# Designing an antibody Fv against a DUF4174 protein

The target is a DUF4174 domain-containing protein from Acetobacteraceae: MALGLMTLMGATQSPSRLVIVVGQPNDPRVIQQHATLDQDAAALRERDVVVRGMTPEAAQHEWPDPGDKPEVIFEVLLIGKDGGVKLRRTTPVASSEITRLIDTMPMRQREMK

The starting Fv, with each chain numbered sequentially: VH: QVQLLQSGAELVRPGASVTLSCKASGYDFTFSTMHWVKQTPVRGLDWIGAFNLITDFIASNQKVKGRAILTADKSSSTAYMELRSLTSEDSAVYYCTRQGLSGLMDVWGTGTTVTVSS VL: DVLMTQTPLSLPVSLGGQASISCRSSQSLVADDGSNALEWYLQKPGQSPKLLIYKASERFSGVPDRFSGSGSGTDFTLKISRVETEDLGVYYCFQRLEYPRTFGGGTKLEIK

The predicted pose of the binder on its target:
Amino acid sequence: MALGLMTLMGATQSPSRLVIVVGQPNDPRVIQQHATLDQDAAALRERDVVVRGMTPEAAQHEWPDPGDKPEVIFEVLLIGKDGGVKLRRTTPVASSEITRLIDTMPMRQREMK
Amino acid sequence: QVQLLQSGAELVRPGASVTLSCKASGYDFTFSTMHWVKQTPVRGLDWIGAFNLITDFIASNQKVKGRAILTADKSSSTAYMELRSLTSEDSAVYYCTRQGLSGLMDVWGTGTTVTVSS
Amino acid sequence: DVLMTQTPLSLPVSLGGQASISCRSSQSLVADDGSNALEWYLQKPGQSPKLLIYKASERFSGVPDRFSGSGSGTDFTLKISRVETEDLGVYYCFQRLEYPRTFGGGTKLEIK
């Protein structure tokens, strides 16, 4: 509708937090991780979390420092609103661990006012 | 190899618009944020705006709000910045730079010179 | 907006000498993870900017160890030991804590 074009995105929205699930779509850990995150979608959305999947092949080009590249075929990343990596795991992560970590962040605590 | 190739120099008149392009190759364009940076001899580097291609979030500098329109064509891995209502103060070199999942602006384009002749 | 103030604006040095560049932010750059969201960039003549330092003190891949960053909160320093001709250009600090992102005004490193 015409109102959507008049609402400036940068003026009325904040950046999102990201949970990136790296792995092949048929990897049981990827399937488990997405199922876990989907069950807690409301809690993640309330914390401005967007979830995306990514193949290991695509991920290898996202790290400029060779020492930071994913070394395994499964990884979970939490990326903060400032673009920084806040969590990086090679095994599935409970949604509650993600939300607890976010809730300790000064930015989140200001948002919860 | 990760590369950002920018469009060629532009000579434009005051009041007109220009669209600059930045074509990415060697990485997944849609898992990054594209930033635009202006350079003049007097002010140096000025951040203009960013388009987060993961979430479609867009932010821009207050100084260019409403005049700088950031878009992207994900199928061609190309980011665009349209500058409207140009003045001589818009004469500058404009860079694109990608921010990958590491959070770093680690790859920069070659720059596009815009000259606004009054 | 976070104001970034660099000093000096111009820094003449002798080859083999040392350079020190200051950057001060109008608010703390400490991010949610405790790191400083402060970066240093170099633009050599005729080239695009290049990342040198991130998180205030971490050298980007391929950057020689004669570049060192330090500081925290609002006060940051870039030091360059044994300056070489390839180090000439304009140095910028940059904060990525908040939108809008902001650069410092730049410091031109030049030979005496």
């Amino acid at each position: 509708m015409a109102l959507g074009l008049m609402t400036l995105m940068g003026a009325t929205q904040s950046p999102s937090r990201l949970v990136i699930v790296v792995g092949q779509p048929n990897d049981p850990r990827v399937i488990q991780q997405h199922a876990t995150l989907d069950q807690d979608a409301a809690a993640l959305r309330e914390r401005d979390v967007v979830v995306r999947g990514m193949t290991p092949e695509a991920a290898q080009h996202e790290w400029p420092d060779p020492g930071d590249k994913p070394e395994v075929i499964f990884e979970v990343l939490l990326i903060g609103k400032d673009g920084g990596v806040k969590l990086r795991r090679t095994t599935p992560v409970a949604s509650s661990e993600i939300t607890r970590l976010i809730d300790t962040m000064p930015m989140r605590q200001r948002e919860m006012k | 190899q990760v590369q950002l190739l920018q469009s060629g120099a532009e000579l434009v008149r005051p009041g007109a618009s220009v669209t600059l392009s930045c074509k990415a190759s060697g990485y997944d364009f849609t898992f990054s944020t594209m930033h635009w940076v202006k350079q003049t001899p007097v002010r140096g580097l000025d951040w203009i705006g960013a388009f987060n291609l993961i979430t479609d979030f867009i932010a821009s500098n207050q100084k260019v709000k409403g005049r700088a329109i950031l878009t992207a064509d994900k199928s061609s891995s190309t980011a665009y910045m349209e500058l409207r209502s140009l003045t001589s103060e818009d004469s500058a070199v404009y860079y694109c730079t990608r921010q990958g999942l590491s959070g770093l602006m680690d790859v920069w384009g070659t720059g596009t010179t815009v000259t606004v002749s009054s | 907006d976070v104001l970034m103030t660099q000093t000096p604006l111009s820094l003449p040095v002798s080859l083999g000498g040392q350079a020190s560049i200051s950057c001060r932010s109008s608010q703390s750059l400490v991010a949610d993870d405790g790191s400083n969201a402060l970066e240093w960039y170099l633009q050599k003549p005729g080239q695009s900017p290049k990342l040198l330092i991130y998180k205030a003190s971490e050298r980007f891949s391929g950057v020689p160890d004669r570049f060192s960053g330090s500081g925290s909160g609002t006060d940051f320093t870039l030091k360059i030991s044994r300056v070489e001709t390839e180090d000439l250009g304009v140095y910028y600090c940059f904060q990525r804590l908040e939108y809008p992102r902001t650069f410092g005004g730049g410091t031109k490193l030049e030979i005496k």

All structures and binding outcomes here are computational predictions, not assay results.

1. Is heavy-chain R98Y, in CDR-H3, bad news for binding? Result: Yes, predicted binding suffers badly. Arginine forms a salt bridge with target E62 and a hydrogen bond to the target's H61 backbone. Tyrosine keeps only a hydrogen bond to E62, and the binder shifts, losing packing on target W63 and P64. The positive charge probably anchors this loop, and the starting design remains the reference.

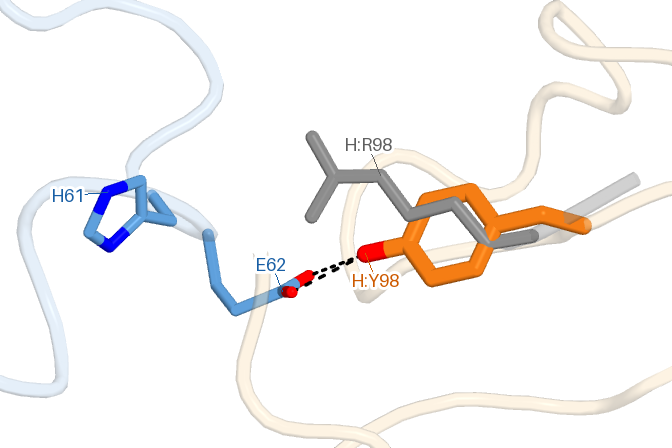
Heavy-chain R98Y beside target H61 and E62, with the old side chain gray, the new one orange and target residues blue. Throughout, dashed lines are the polar contacts of just the one model drawn; a bond that most other predictions lack is treated as absent in the text.

2. If light-chain R96E were made in CDR-L3, would binding suffer? Result: Yes, it is predicted to fall sharply. Arginine donates a hydrogen bond to the backbone of target D82, and with glutamate the binder cannot be placed reliably. Glutamate cannot donate that bond and may also repel the aspartate.

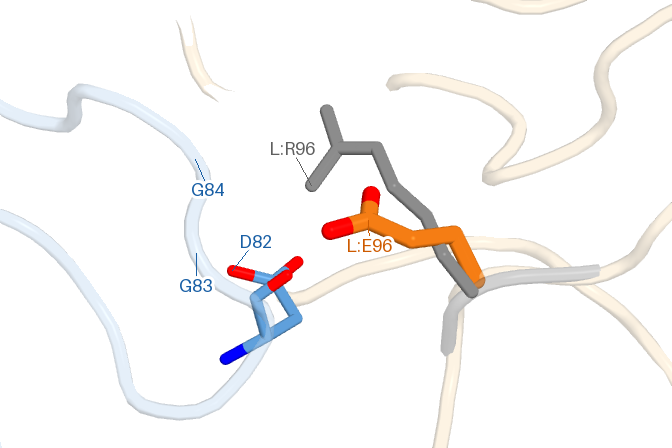
Light-chain R96E laid onto the reference pose, near target D82, G83 and G84.

3. How do heavy-chain Y27D and S102V rate together? Result: Most likely very harmful to predicted binding. In CDR-H1, Y27 grazes target H61 and E62, whereas aspartate makes no lasting contact. In CDR-H3, position 102 trades packing on target W63 for P64 and V85. This design alone cannot separate the two effects.

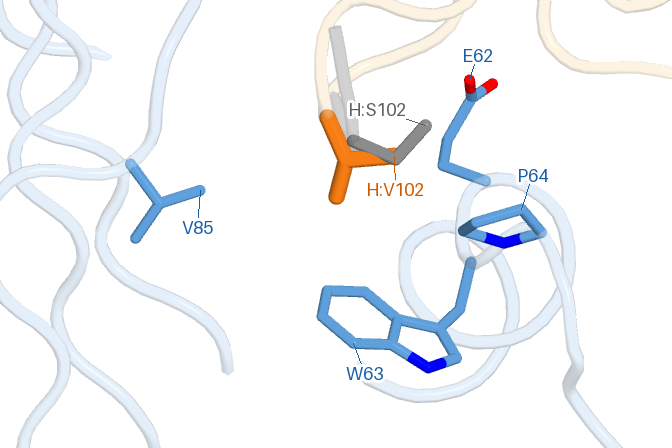
Heavy-chain S102V with target E62, W63, P64 and V85.

4. Are heavy-chain I54F and F57Y, both in CDR-H2, bad news? Result: Yes, modelled binding is far weaker. In the reference, I54 rests on target L18 and R52, its backbone hydrogen-bonding to R52, while F57 lies along target Q13, S14 and P15. The variant has no dependable pose. Both side chains grow, so crowding at either site is plausible.

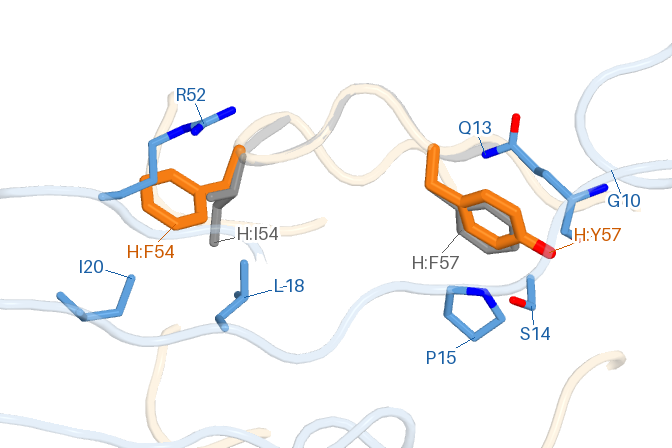
Heavy-chain I54F and F57Y laid onto the reference pose, with target Q13, S14, P15, L18 and R52.

5. Would binding suffer with heavy-chain L101I, in CDR-H3? Result: No, it is predicted to improve. Isoleucine keeps leucine's packing on target I20, M54, E62 and I79 and its backbone hydrogen bond to E62, and also reaches W63. Heavy-chain F31 gains contact with target I20. Branching nearer the backbone seems to suit this largely hydrophobic patch, and the design becomes the reference.

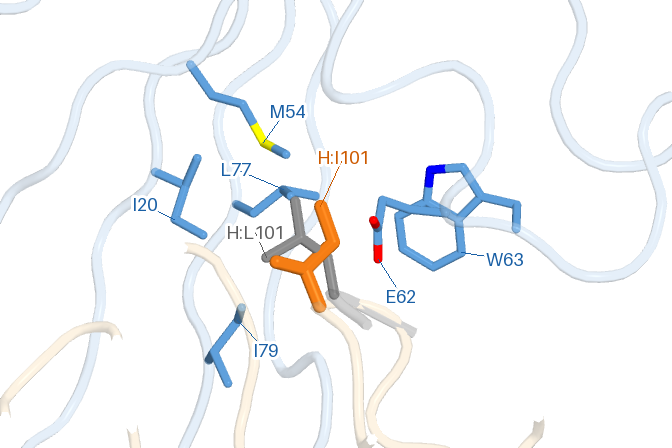
Heavy-chain L101I among target I20, M54, E62, W63, L77 and I79.

6. How does light-chain D32E, in CDR-L1, rate? Result: Very harmful, by prediction. Aspartate sits against target M105, P106 and M107 and hydrogen-bonds to the M107 backbone. Glutamate loses that bond, lies against target K86 and M105 instead, and brings its charge near target D82. The longer side chain apparently overshoots the site.

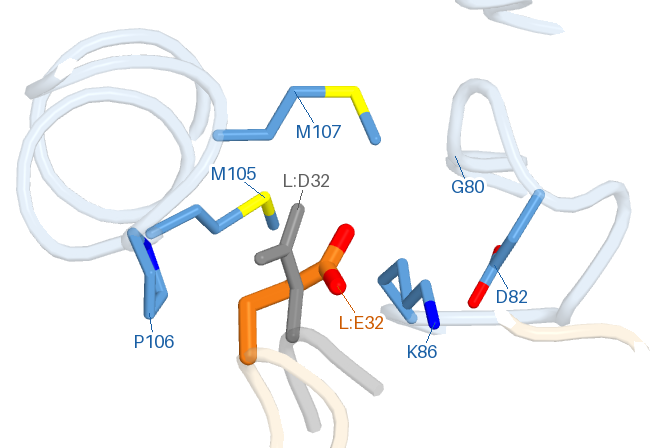
Light-chain D32E with target D82, K86, M105, P106 and M107.

7. Is pairing heavy-chain I54Y with Q99H bad news? Result: Yes, computed binding drops steeply. I54 normally lies on target L18 and R52, while Q99 in CDR-H3 only brushes target D82 and G83. The variant's placement is uncertain. A second aromatic at position 54 suggests limited room there, though neither is tested alone.

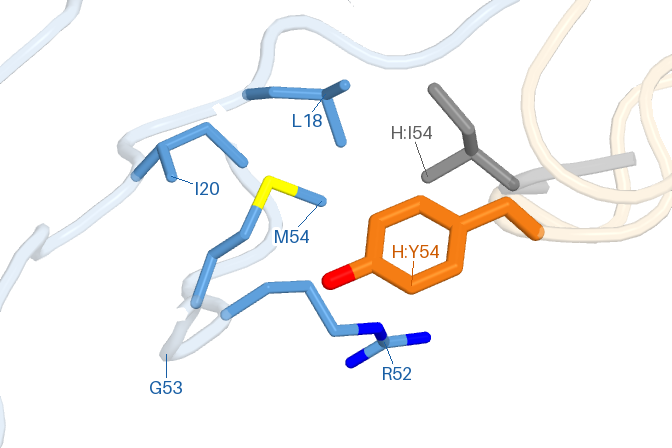
Heavy-chain I54Y near target L18, I20, R52, G53 and M54.

8. If heavy-chain D56K were made in CDR-H2, would binding suffer? Result: Yes, severely, according to the prediction. Aspartate hardly meets target Q13, and lysine does pack against it. However, the binder shifts: heavy-chain I54 loses its hydrogen bond to target R52, and heavy-chain F57 leaves target Q13 and S14. New contacts with target S16 and H61 apparently do not compensate.

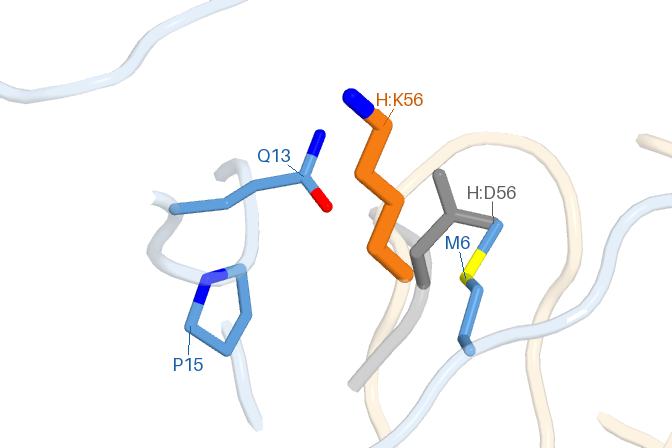
Heavy-chain D56K with target M6, Q13 and P15, the earlier binder laid onto the new pose.

9. How does heavy-chain G100K, in CDR-H3, rate? Result: Most likely a large loss in predicted binding. Glycine skims target E62, and lysine only skims E62 and P64, forming no salt bridge. The pose moves and heavy-chain R98 loses its own salt bridge to E62. The loop may need glycine's small size or flexibility.

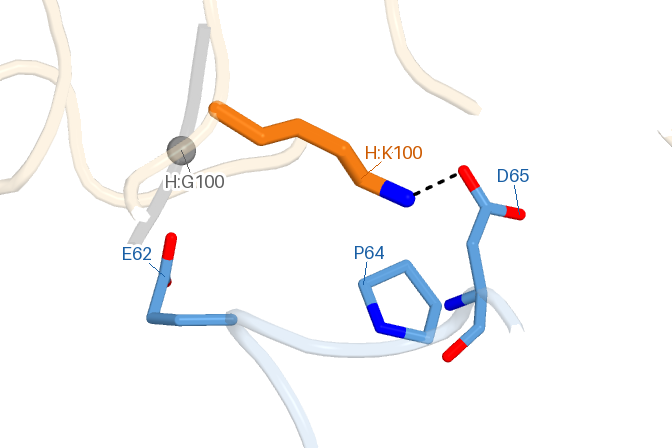
Heavy-chain G100K near target E62, P64 and D65.

10. Is light-chain D32N bad news? Result: Yes, binding is expected to suffer greatly. Asparagine is about the size of the aspartate that hydrogen-bonds to the target's M107 backbone, yet no trustworthy pose emerges. Together with D32E, this suggests that the site needs both negative charge and short reach.

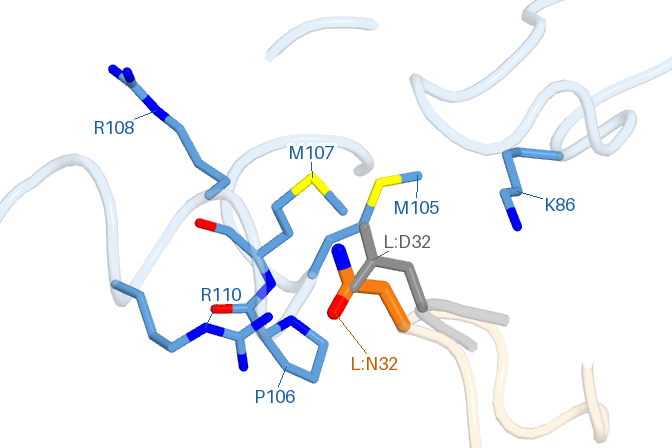
Light-chain D32N laid onto the reference pose, with target K86, M105, P106, M107, R108 and R110.

11. Would binding suffer with heavy-chain I101L and L104I, both in CDR-H3? Result: Yes, the predicted loss is large. Restoring leucine at 101 gives up target W63, while either residue at 104 only grazes target P64. Light-chain R96 also loses its hydrogen bond to target D82. Undoing design 5 probably explains part of the loss, but the share due to L104I is unresolved.

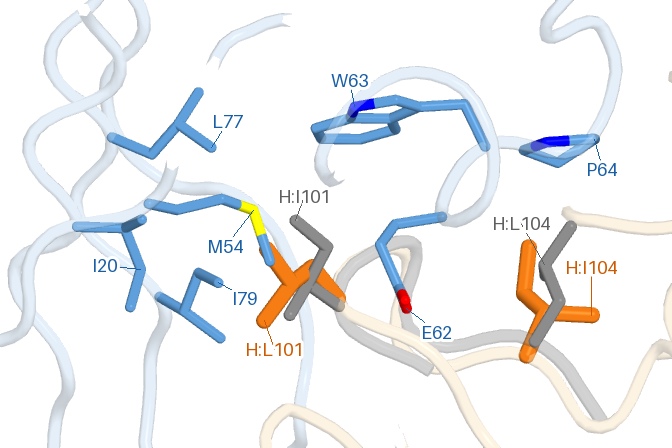
Heavy-chain I101L and L104I with target I20, M54, E62, W63, P64 and I79.

12. How do light-chain D32F and R101A rate together? Result: Strongly harmful to modelled binding. D32 hydrogen-bonds to the backbone of target M107, and R101, in CDR-L3, to that of target D82. Neither new side chain can make such a bond, and the complex is no longer predicted with confidence. Either replacement could be responsible.

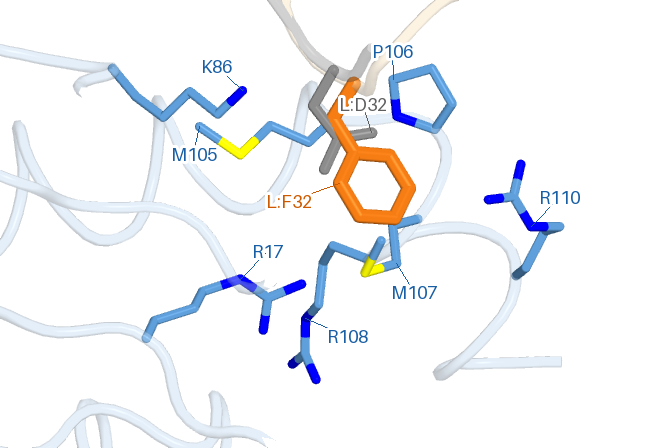
Light-chain D32F laid onto the reference pose, with target K86, M105, P106 and M107.

13. Is combining light-chain D32N and R96Q bad news? Result: Yes, predicted binding is much poorer. Both residues that change had hydrogen-bonded to target backbone, at M107 and D82 respectively, and the variant finds no reliable placement. D32N is already damaging alone, so this says little about glutamine at 96.

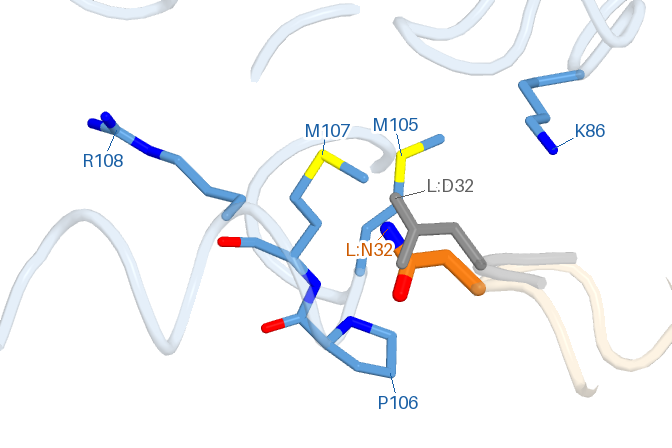
Light-chain D32N laid onto the reference pose, near target K86, M105, P106, M107 and R108.

14. If heavy-chain R98G and light-chain L97V were made, would binding suffer? Result: Yes, heavily, in the prediction. Glycine removes the salt bridge to target E62, whereas L97, in CDR-L3, has only marginal contact with target D82. The resulting pose is uncertain. Design 1 makes the lost arginine the likelier cause, without clearing L97V.

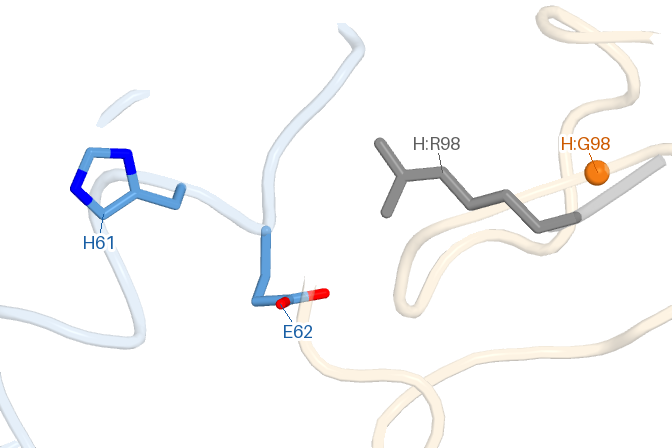
Heavy-chain R98G beside target H61 and E62.

15. How does heavy-chain S102V rate alone? Result: Most likely neutral for predicted binding. Valine keeps serine's contact with target W63 and adds V85, but heavy-chain I101 loses target W63 and I79, and heavy-chain F31 loses target I20. These effects may cancel, and the reference stays. This points to Y27D as the problem in design 3, although that design has leucine at heavy-chain 101.

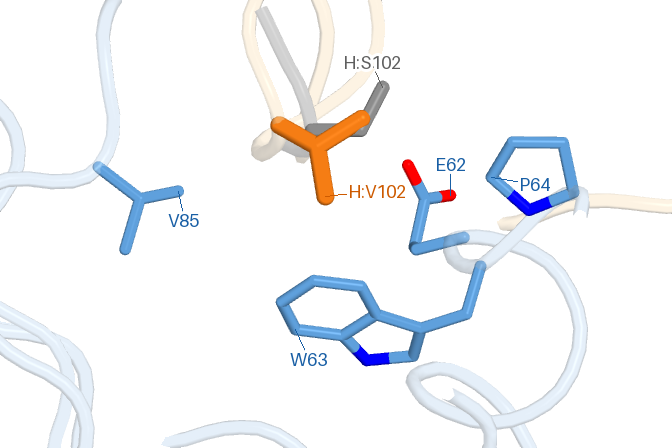
Heavy-chain S102V among target E62, W63, P64 and V85.

16. Is light-chain D33S, in CDR-L1, bad news? Result: Yes, computed binding falls a long way. Aspartate lies against target K86 and forms a salt bridge with it. Serine is uncharged, and the binder no longer settles convincingly on the target, suggesting that this charge pair matters.

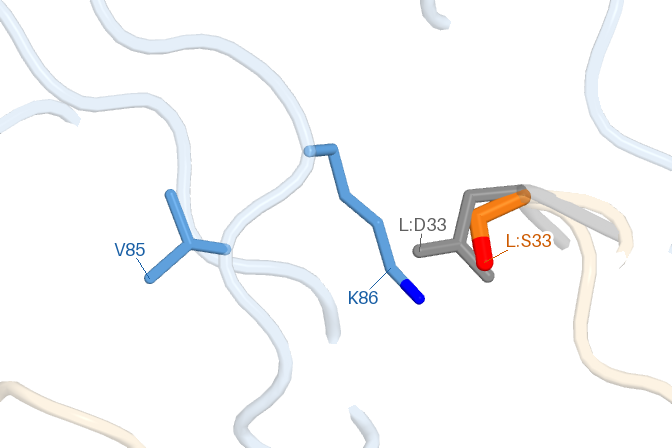
Light-chain D33S laid onto the reference pose, beside target V85 and K86.

17. Would binding suffer with heavy-chain F31M and light-chain D33E? Result: No, it is predicted to improve. In CDR-H1, methionine covers target I20, R52 and M54, as phenylalanine does. Glutamate keeps the salt bridge to target K86 despite nearing the like-charged D82. The pose shifts, letting heavy-chain I101 reach target L77 and heavy-chain S102 hydrogen-bond to the target's E62 backbone. More flexible side chains may let CDR-H3 seat better, but neither replacement can be credited alone. Both are kept.

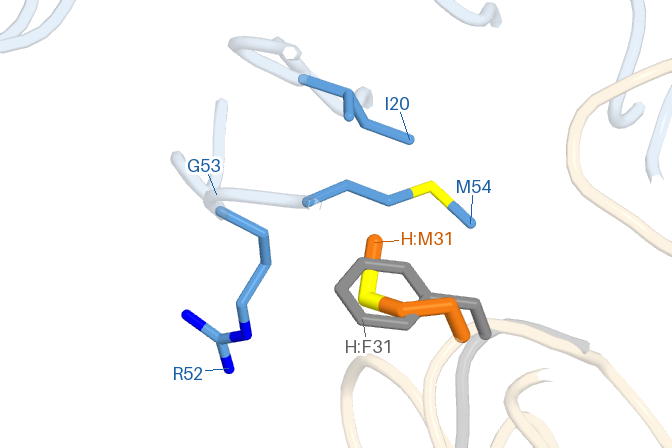
Heavy-chain F31M with target I20, R52, G53 and M54.

Design 17 is the best overall, carrying heavy-chain F31M and L101I and light-chain D33E, and its interface is predicted with confidence: VH: QVQLLQSGAELVRPGASVTLSCKASGYDFTMSTMHWVKQTPVRGLDWIGAFNLITDFIASNQKVKGRAILTADKSSSTAYMELRSLTSEDSAVYYCTRQGISGLMDVWGTGTTVTVSS VL: DVLMTQTPLSLPVSLGGQASISCRSSQSLVADEGSNALEWYLQKPGQSPKLLIYKASERFSGVPDRFSGSGSGTDFTLKISRVETEDLGVYYCFQRLEYPRTFGGGTKLEIK

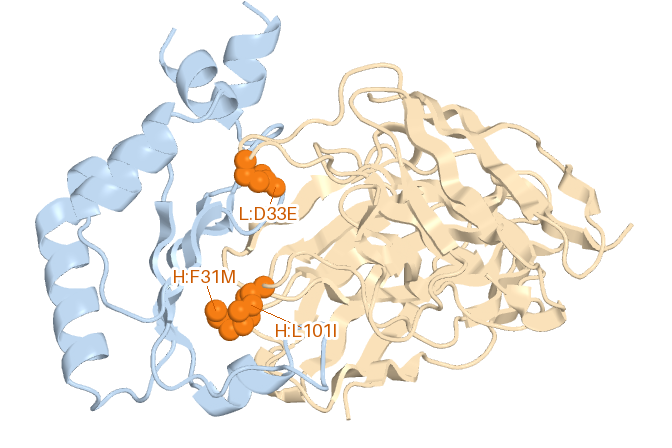
The final complex, with the target pale blue, the binder pale orange and side chains that differ from the start as orange spheres.

The predictions favor hydrophobic side chains on the target's patch around I20, M54, L77 and I79: isoleucine over leucine at heavy-chain 101, with methionine or phenylalanine at 31. Nearby, they favor keeping heavy-chain I54 on target L18 and R52, and F57 along target Q13 to P15. Heavy-chain 102 accepts serine or valine.

Around that core, they favor well-placed charges: heavy-chain R98 for target E62, an acid at light-chain 33 for target K86, specifically aspartate at light-chain 32 for the target's M107 backbone, and light-chain R96, probably with R101, for the target's D82 backbone. They disfavor removing or reversing these charges, placing lysine at heavy-chain 56 or 100 and, less certainly, placing an aromatic at heavy-chain 54 or aspartate at heavy-chain 27.